Engineer: The site on this YbjN domain-containing protein from Actinomycetaceae mixes many acidic side chains with a few arginines and some exposed aromatic rings. How does a helical minibinder satisfy both the charges and the greasy patches?

The target sequence is: MGWFTRRPRTRTAPAEDTVRPLSQERLTGILDAQGWHWVIDEDGDLGGNWEGNTFWFFLTGSDREVLQVQGALRDRLSLSELDALRLFIEDWHRDHYWPKCSYRVEEEDATVQLLASHTIDHEAGATDAQLLQQIRCALGTANQVFEAARETFALGGRTAD

The starting binder is: GESEAEIEARAKRRLLRAAREAADYLNVDVDDVDDDDDVEDILKFLRDLRKRLRKRNNGKDPEGEKLLEKLKRAMKEIFMYFLLR

Computed backbone of the complex, before any changes:
Amino acid sequence: MGWFTRRPRTRTAPAEDTVRPLSQERLTGILDAQGWHWVIDEDGDLGGNWEGNTFWFFLTGSDREVLQVQGALRDRLSLSELDALRLFIEDWHRDHYWPKCSYRVEEEDATVQLLASHTIDHEAGATDAQLLQQIRCALGTANQVFEAARETFALGGRTAD
Amino acid sequence: GESEAEIEARAKRRLLRAAREAADYLNVDVDDVDDDDDVEDILKFLRDLRKRLRKRNNGKDPEGEKLLEKLKRAMKEIFMYFLLR
């Protein structure tokens, strides 16, 4: 007879944050843990809105091992501002490691869209902490450049009223 | 900067333009949708056009693939704007 009466118990260790393959289900779980709202669109793509700007989370690469977080500034610029936008992007890249900025011309509307991208190849997978770190960096740096653009081009909050 | 109403109007124009281009490509009538329609009704129409376009094109015609990509972008823009807010 042992020194203590043994009781049946479920022994549950805390889930370890191990390196695992990326998946959309892991990403939604990470966003849920932050209390962040997200949607899956009709194409099965994961997206959301942070600080008024739209973000999409793409899993790419042959094994879906690459996480690309792509943001788009809510406000559009006039096509007449394209040269100024190119200089803004060049200056940003000179002084900042992230995000990778680009633009899309919409000729039919005579507008230009500012885009921000943050891409990491997780060759062997990633922990939840690593994925969250990428997502926080991607959202944070994208919204930094978007706020800088709103100020530079006199867009956003101070002009809508 | 753009007001909420201005963003909505631009997104709807983009949707309707893409719908008209797709309908012209498919040789179908677009009279069922216009600027006054609800975004949900426009989206229902676009879902049908997109389905028809995929079926007809099946990856073979570059013009059809451009239209599919244009529709995809327009629908993603409006989806985020209206369904998240």

Analyst: Every structure and outcome here is computed by a model, with nothing measured in an assay. The starting binder lays its third helix across the target's strands, while its first and second helices reach acidic residues nearby. Each design is compared with the reference, meaning the best binder so far.

Engineer: What does M80I do, in the binder's third helix?

Analyst: It is predicted to be tolerated, and the reference stays as it is. Methionine rests against the target's G47, G48, T54 and W56, and isoleucine covers the same residues. Glycines leave the strand surface exposed, and either nonpolar side chain seems able to cover it.

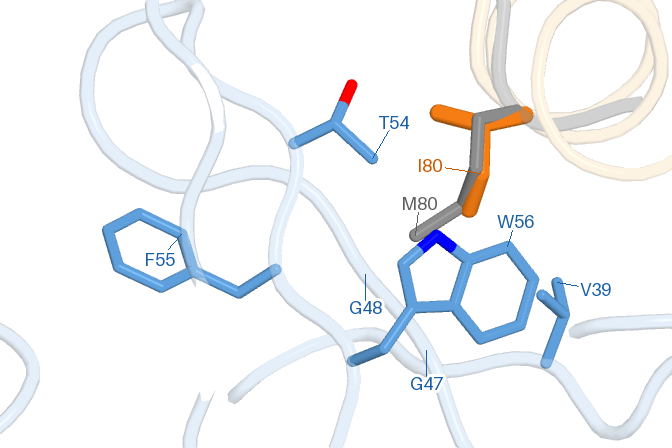
M80I near target G47, G48, T54 and W56, with the old side chain gray, the new one orange and target residues blue. Dashes in these pictures mark polar contacts in a single prediction; the text goes by what most predictions agree on, which may be fewer bonds.

Engineer: And G1Q, at the binder's N-terminus?

Analyst: The prediction is essentially unchanged, so the swap is not kept. Glycine only grazes the target, whereas glutamine lies against target R74. A contact from a probably mobile chain end may be worth little.

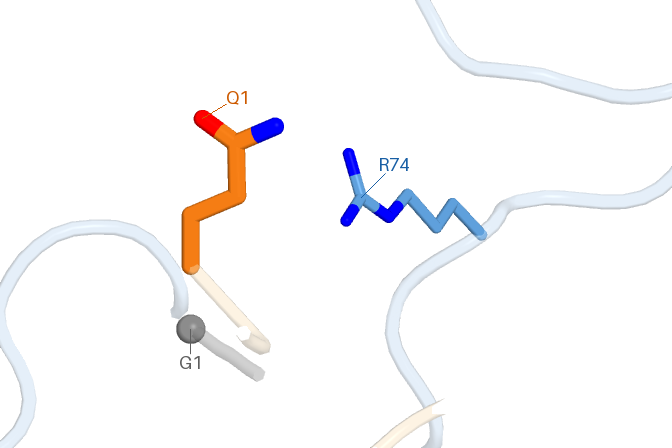
G1Q beside target R74, with the old binder laid onto the new pose.

Engineer: How about K70N with M80N, both in the third helix?

Analyst: That design is predicted to bind far more weakly, and it is dropped. In the reference, K70 forms a salt bridge with target E108 and M80 covers the patch beside target W56. The model cannot place the variant reliably, so its contacts are unknown. Asparagine removes a charge at one position, brings a polar amide to the other and is a poor helix former, but these effects cannot be separated.

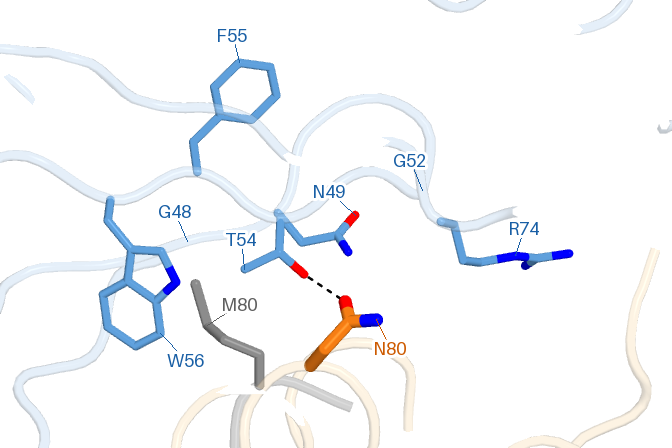
M80N with target G48, N49, T54 and W56.

Engineer: What happens with R73W, also in the third helix?

Analyst: This swap is predicted to be advantageous, and it enters the reference. The arginine pairs with target E106 but also presses against target R104, a like charge. Tryptophan gives up that salt bridge and settles against the target's W56 and F58. Aromatic packing and relief from repulsion probably outweigh the lost pair. Elsewhere, binder R13 gains a salt bridge to target D109, although binder R14 comes close to target R104.

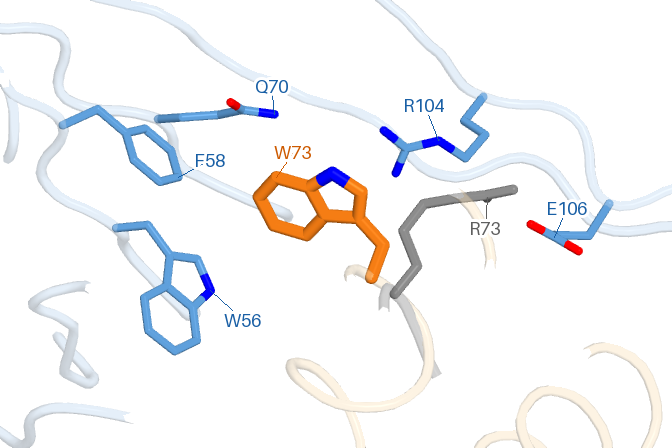
R73W among target W56, F58, R104 and E106.

Engineer: What about I7Y in the first helix, together with A74L in the third?

Analyst: Tighter binding is predicted, and both swaps are carried forward. Their own contacts explain little: tyrosine loses the hold that isoleucine has on target R74, and leucine only brushes target E106, where alanine has no lasting contact.

The binder's arginines do rearrange. R10 moves away from target R76 and pairs with target D109 as R13 lets go, while R14 lies against target E106 and D109. The first helix may be better seated, but neither swap can be credited alone.

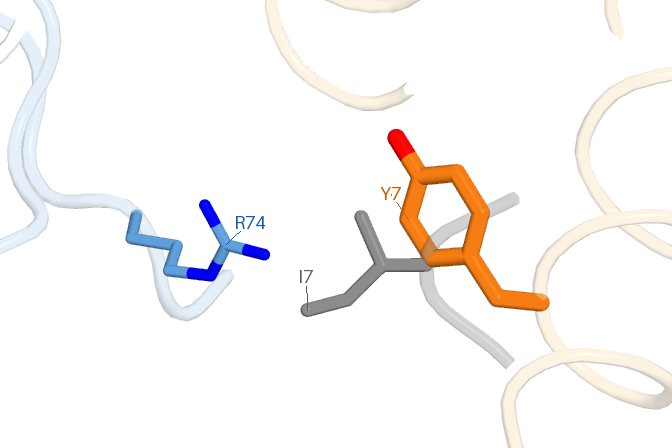
I7Y near target R74.

Engineer: Suppose the second helix takes R50F and the third takes E77D?

Analyst: The pair is predicted to be damaging and is set aside. Binder R50 forms a salt bridge with target D43, which phenylalanine hardly reaches. The shorter aspartate keeps glutamate's pairing with target R76. Binder R54 picks up target D43, while binder R17 loses its bridge to target E108. Removing a positive charge beside an acidic loop is a plausible cost, though aspartate also suits a helix less well than glutamate.

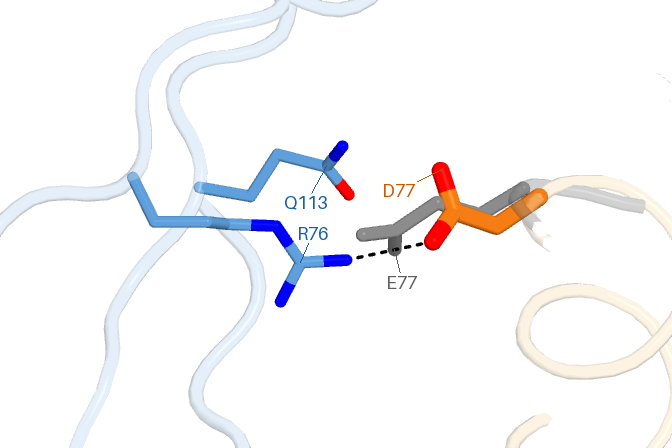
E77D with target R76 and Q113.

Engineer: What does L74D do to the binder?

Analyst: It is predicted to bind more weakly, so leucine stays. Where leucine lightly touches target E106, aspartate puts one negative charge beside another. Binder R14 loses its packing and salt bridge with that same E106, and binder R10 loses its bridge to target D109. Repulsion here probably disturbs the neighbouring charge pairs, so even a position with little contact can matter.

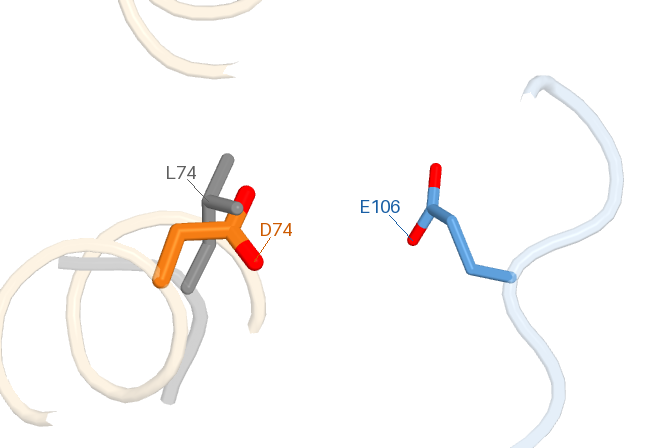
L74D beside target E106.

Engineer: And K70Y on its own?

Analyst: This swap is predicted to be damaging, and lysine is retained. In this reference, K70 makes only glancing contact with target E108. Tyrosine lies against target E106 and hydrogen bonds to it, and binder K76 gains contact with target F58. These added contacts do not explain the outcome. A positive charge may simply suit this acidic region better than a neutral ring.

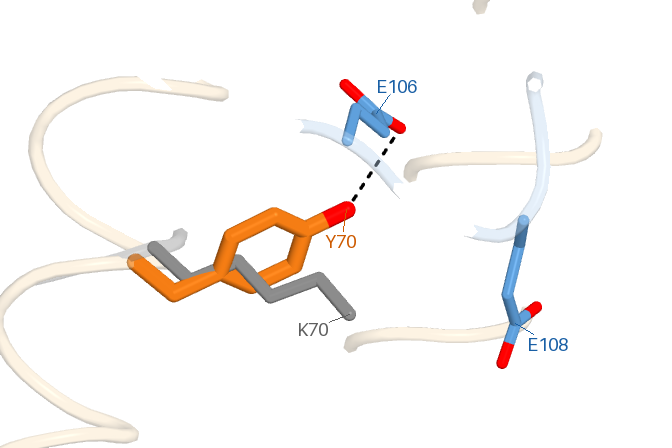
K70Y with target E106 and E108.

Engineer: How do G1S, E4D, R17F and V33I fare together?

Analyst: The combination is predicted to be advantageous and becomes the reference. In the binder's first helix, phenylalanine at 17 keeps arginine's packing against target E108 without the salt bridge. Serine at the N-terminus just skims target T159, much as glycine skims nearby residues. Position 4 in the first helix and position 33 in a loop have no persistent target contact before or after. The contacts offer no clear reason for the gain, and no single swap can claim it.

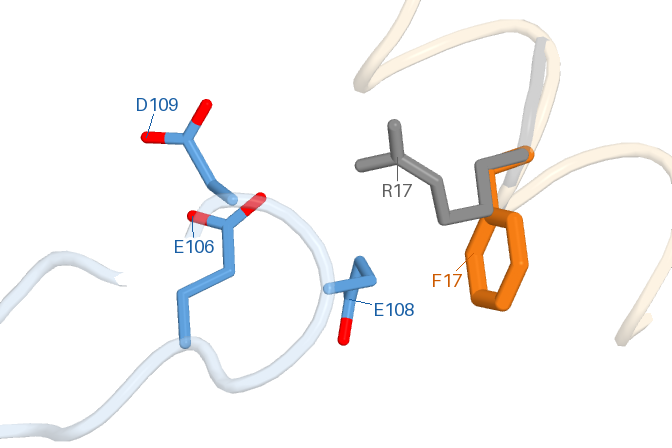
R17F near target E106, E108 and D109.

Engineer: What about E40Q and R50E in the second helix, with K72L and Y81I in the third?

Analyst: Much weaker binding is predicted, and none is kept. Binder position 40 stays clear of the target. R50E breaks the salt bridge to target D43, K72L removes a light touch on that residue, and Y81I gives up packing against target R74.

The binder shifts. Its D4 and Y7 reach target R74 and its W73 hydrogen bonds to target Q113, but W73 leaves target F58, and R10 and R14 lose their bridges to target D109 and E106, respectively. Reversing a charge near the acidic loop is a likely contributor, though it is not isolated.

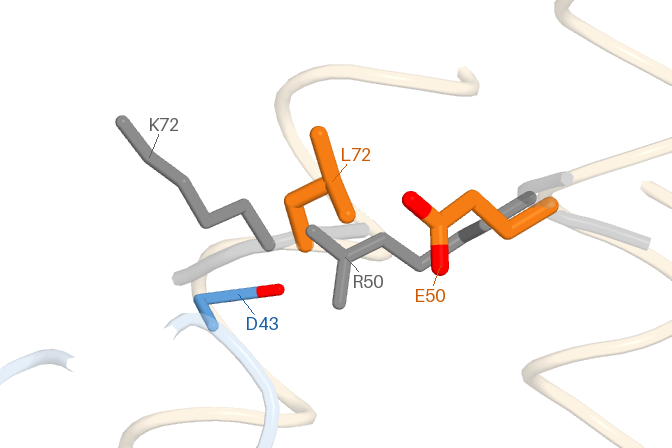
R50E and K72L near target D43.

Engineer: What comes of K76M with E77Y, neighbours in the third helix?

Analyst: They are predicted to be severely damaging, so the reference stands. Binder K76 pairs with the target's D41, D43 and D45 while resting on target W56, and binder E77 pairs with target R76. Methionine makes nonpolar contacts with target V39, G47, T54 and W56, and tyrosine lies against target R74, but neither can form a salt bridge.

The pose moves, and binder R54, K70 and K72 find acidic partners while R10 and R14 lose bridges. The new contacts apparently cannot replace the original charge pairs, although the share of each swap is unknown.

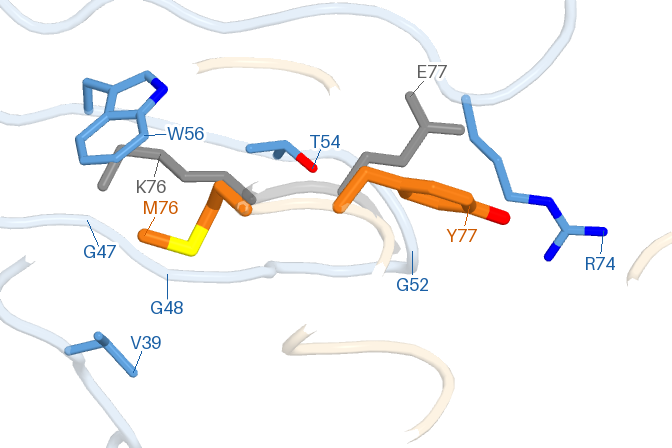
K76M and E77Y with target V39, T54, W56 and R74, with the old binder laid onto the new pose.

Engineer: And R14Q and F17M in the first helix, plus K70A and L84Y in the third?

Analyst: This design is predicted to bind more weakly and is not adopted. Glutamine still touches target D109 but lacks arginine's salt bridges to it and to target E106. Alanine loses lysine's pairing with target E108, while methionine packs there as phenylalanine does. Tyrosine keeps leucine's contacts with target G48 and N49 and adds a hydrogen bond to target H37. The lost positive charges may outweigh that addition, but the swaps are not separated.

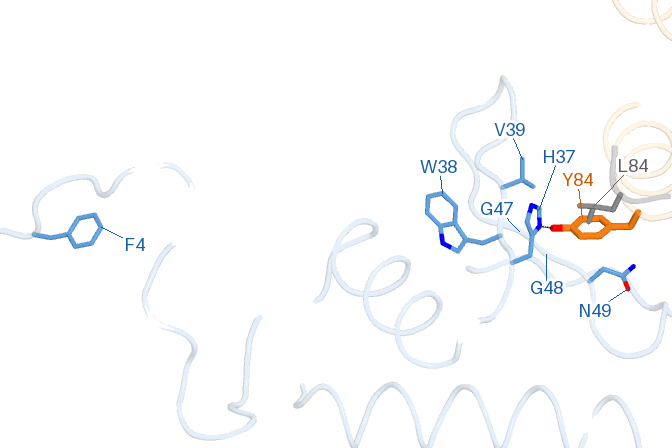
L84Y with target H37, G48 and N49.

Engineer: What if R50H, K70I, K76H and F79L come together?

Analyst: A large loss of binding is predicted, and the design is discarded. In the reference, binder R50 pairs with target D43, binder K70 with target E108 and binder K76 with the aspartate cluster, while binder F79 rests on target D41. No dependable pose emerges for the variant. Histidine is mostly uncharged at neutral pH and isoleucine has no charge, so lost attraction is a reasonable but unconfirmed explanation.

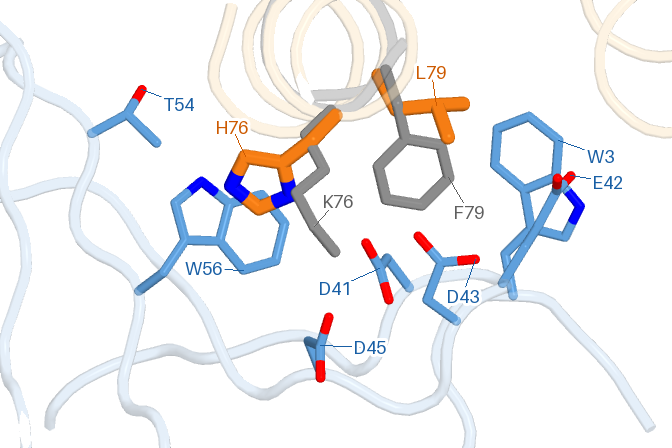
K76H and F79L near target D41, D43, D45 and W56, with the variant laid onto the earlier design's pose.

Engineer: What does R10A do, alone in the first helix?

Analyst: It is predicted to be highly damaging, so arginine remains. Binder R10 lies against target D109 and forms a salt bridge with it, despite the like charge of target R76 nearby. Alanine makes no lasting contact, and binder R14 also loses its packing against target R76 and E106. R10 therefore seems to help position its neighbour as well as pairing directly.

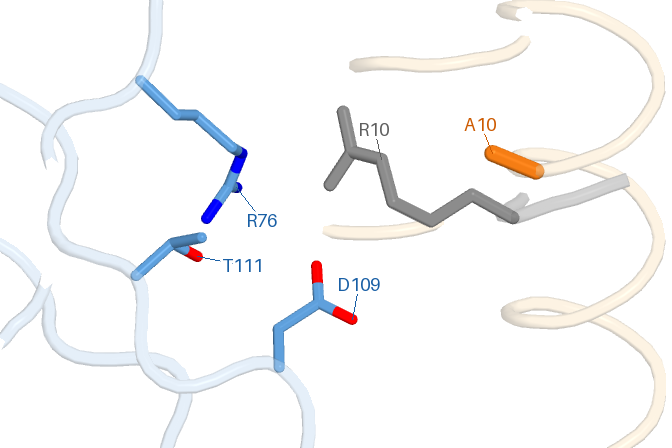
R10A with target R76, D109 and T111.

Engineer: And W73R, which restores the binder's starting residue?

Analyst: The reversal is predicted to bind far more weakly, and tryptophan stays. Here the ring packs against target F58 and R104. Arginine loses F58 and puts a positive charge against R104, while binder R14 loses its bridge to target D109 and its contact with target R76. This agrees with the earlier swap in the opposite direction, suggesting that a neutral aromatic ring suits this spot.

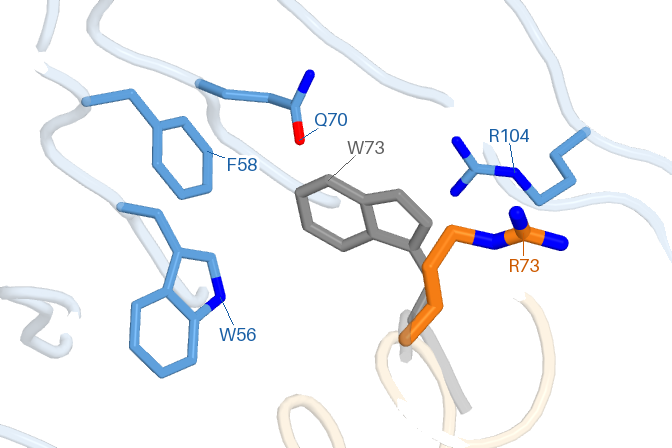
W73R among target W56, F58, Q70 and R104.

Engineer: Which design is best overall?

Analyst: It is the reference carrying G1S, E4D, I7Y, R17F, V33I, R73W and A74L. It is predicted to bind far more tightly than the starting binder, with a confidently modelled interface.

Its sequence is: SESDAEYEARAKRRLLFAAREAADYLNVDVDDIDDDDDVEDILKFLRDLRKRLRKRNNGKDPEGEKLLEKLKWLMKEIFMYFLLR

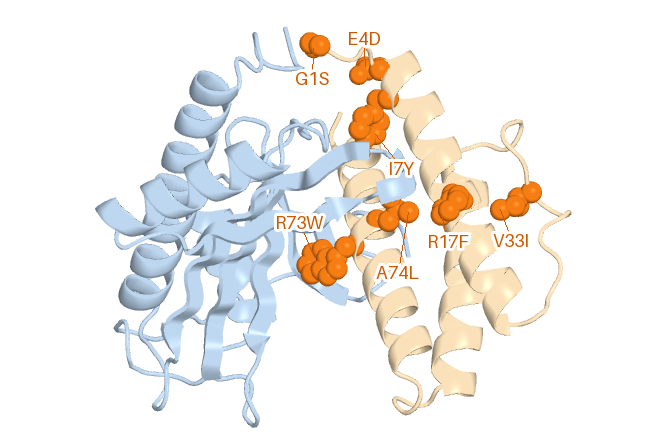
The whole final complex, with the target pale blue, the binder pale orange and side chains that differ from the start as orange spheres.

Engineer: What does this target want from a binder?

Analyst: The predictions favor a nonpolar contact surface on the third helix, flanked by matched charges. Single swaps give the clearest support for tryptophan at binder position 73, against target F58 and R104, and arginine at 10, paired with target D109. Position 80 accepts methionine or isoleucine over the patch beside target W56, and position 70 prefers lysine to tyrosine.

Combined swaps suggest, less firmly, keeping binder R14 for target E106 and D109, binder R50 for target D43, binder K76 for the aspartate cluster and binder E77 for target R76. The predictions argue against an acid at binder position 74, arginine at 73, and giving up the positive charges that face the target's acids, even in exchange for extra packing or a hydrogen bond.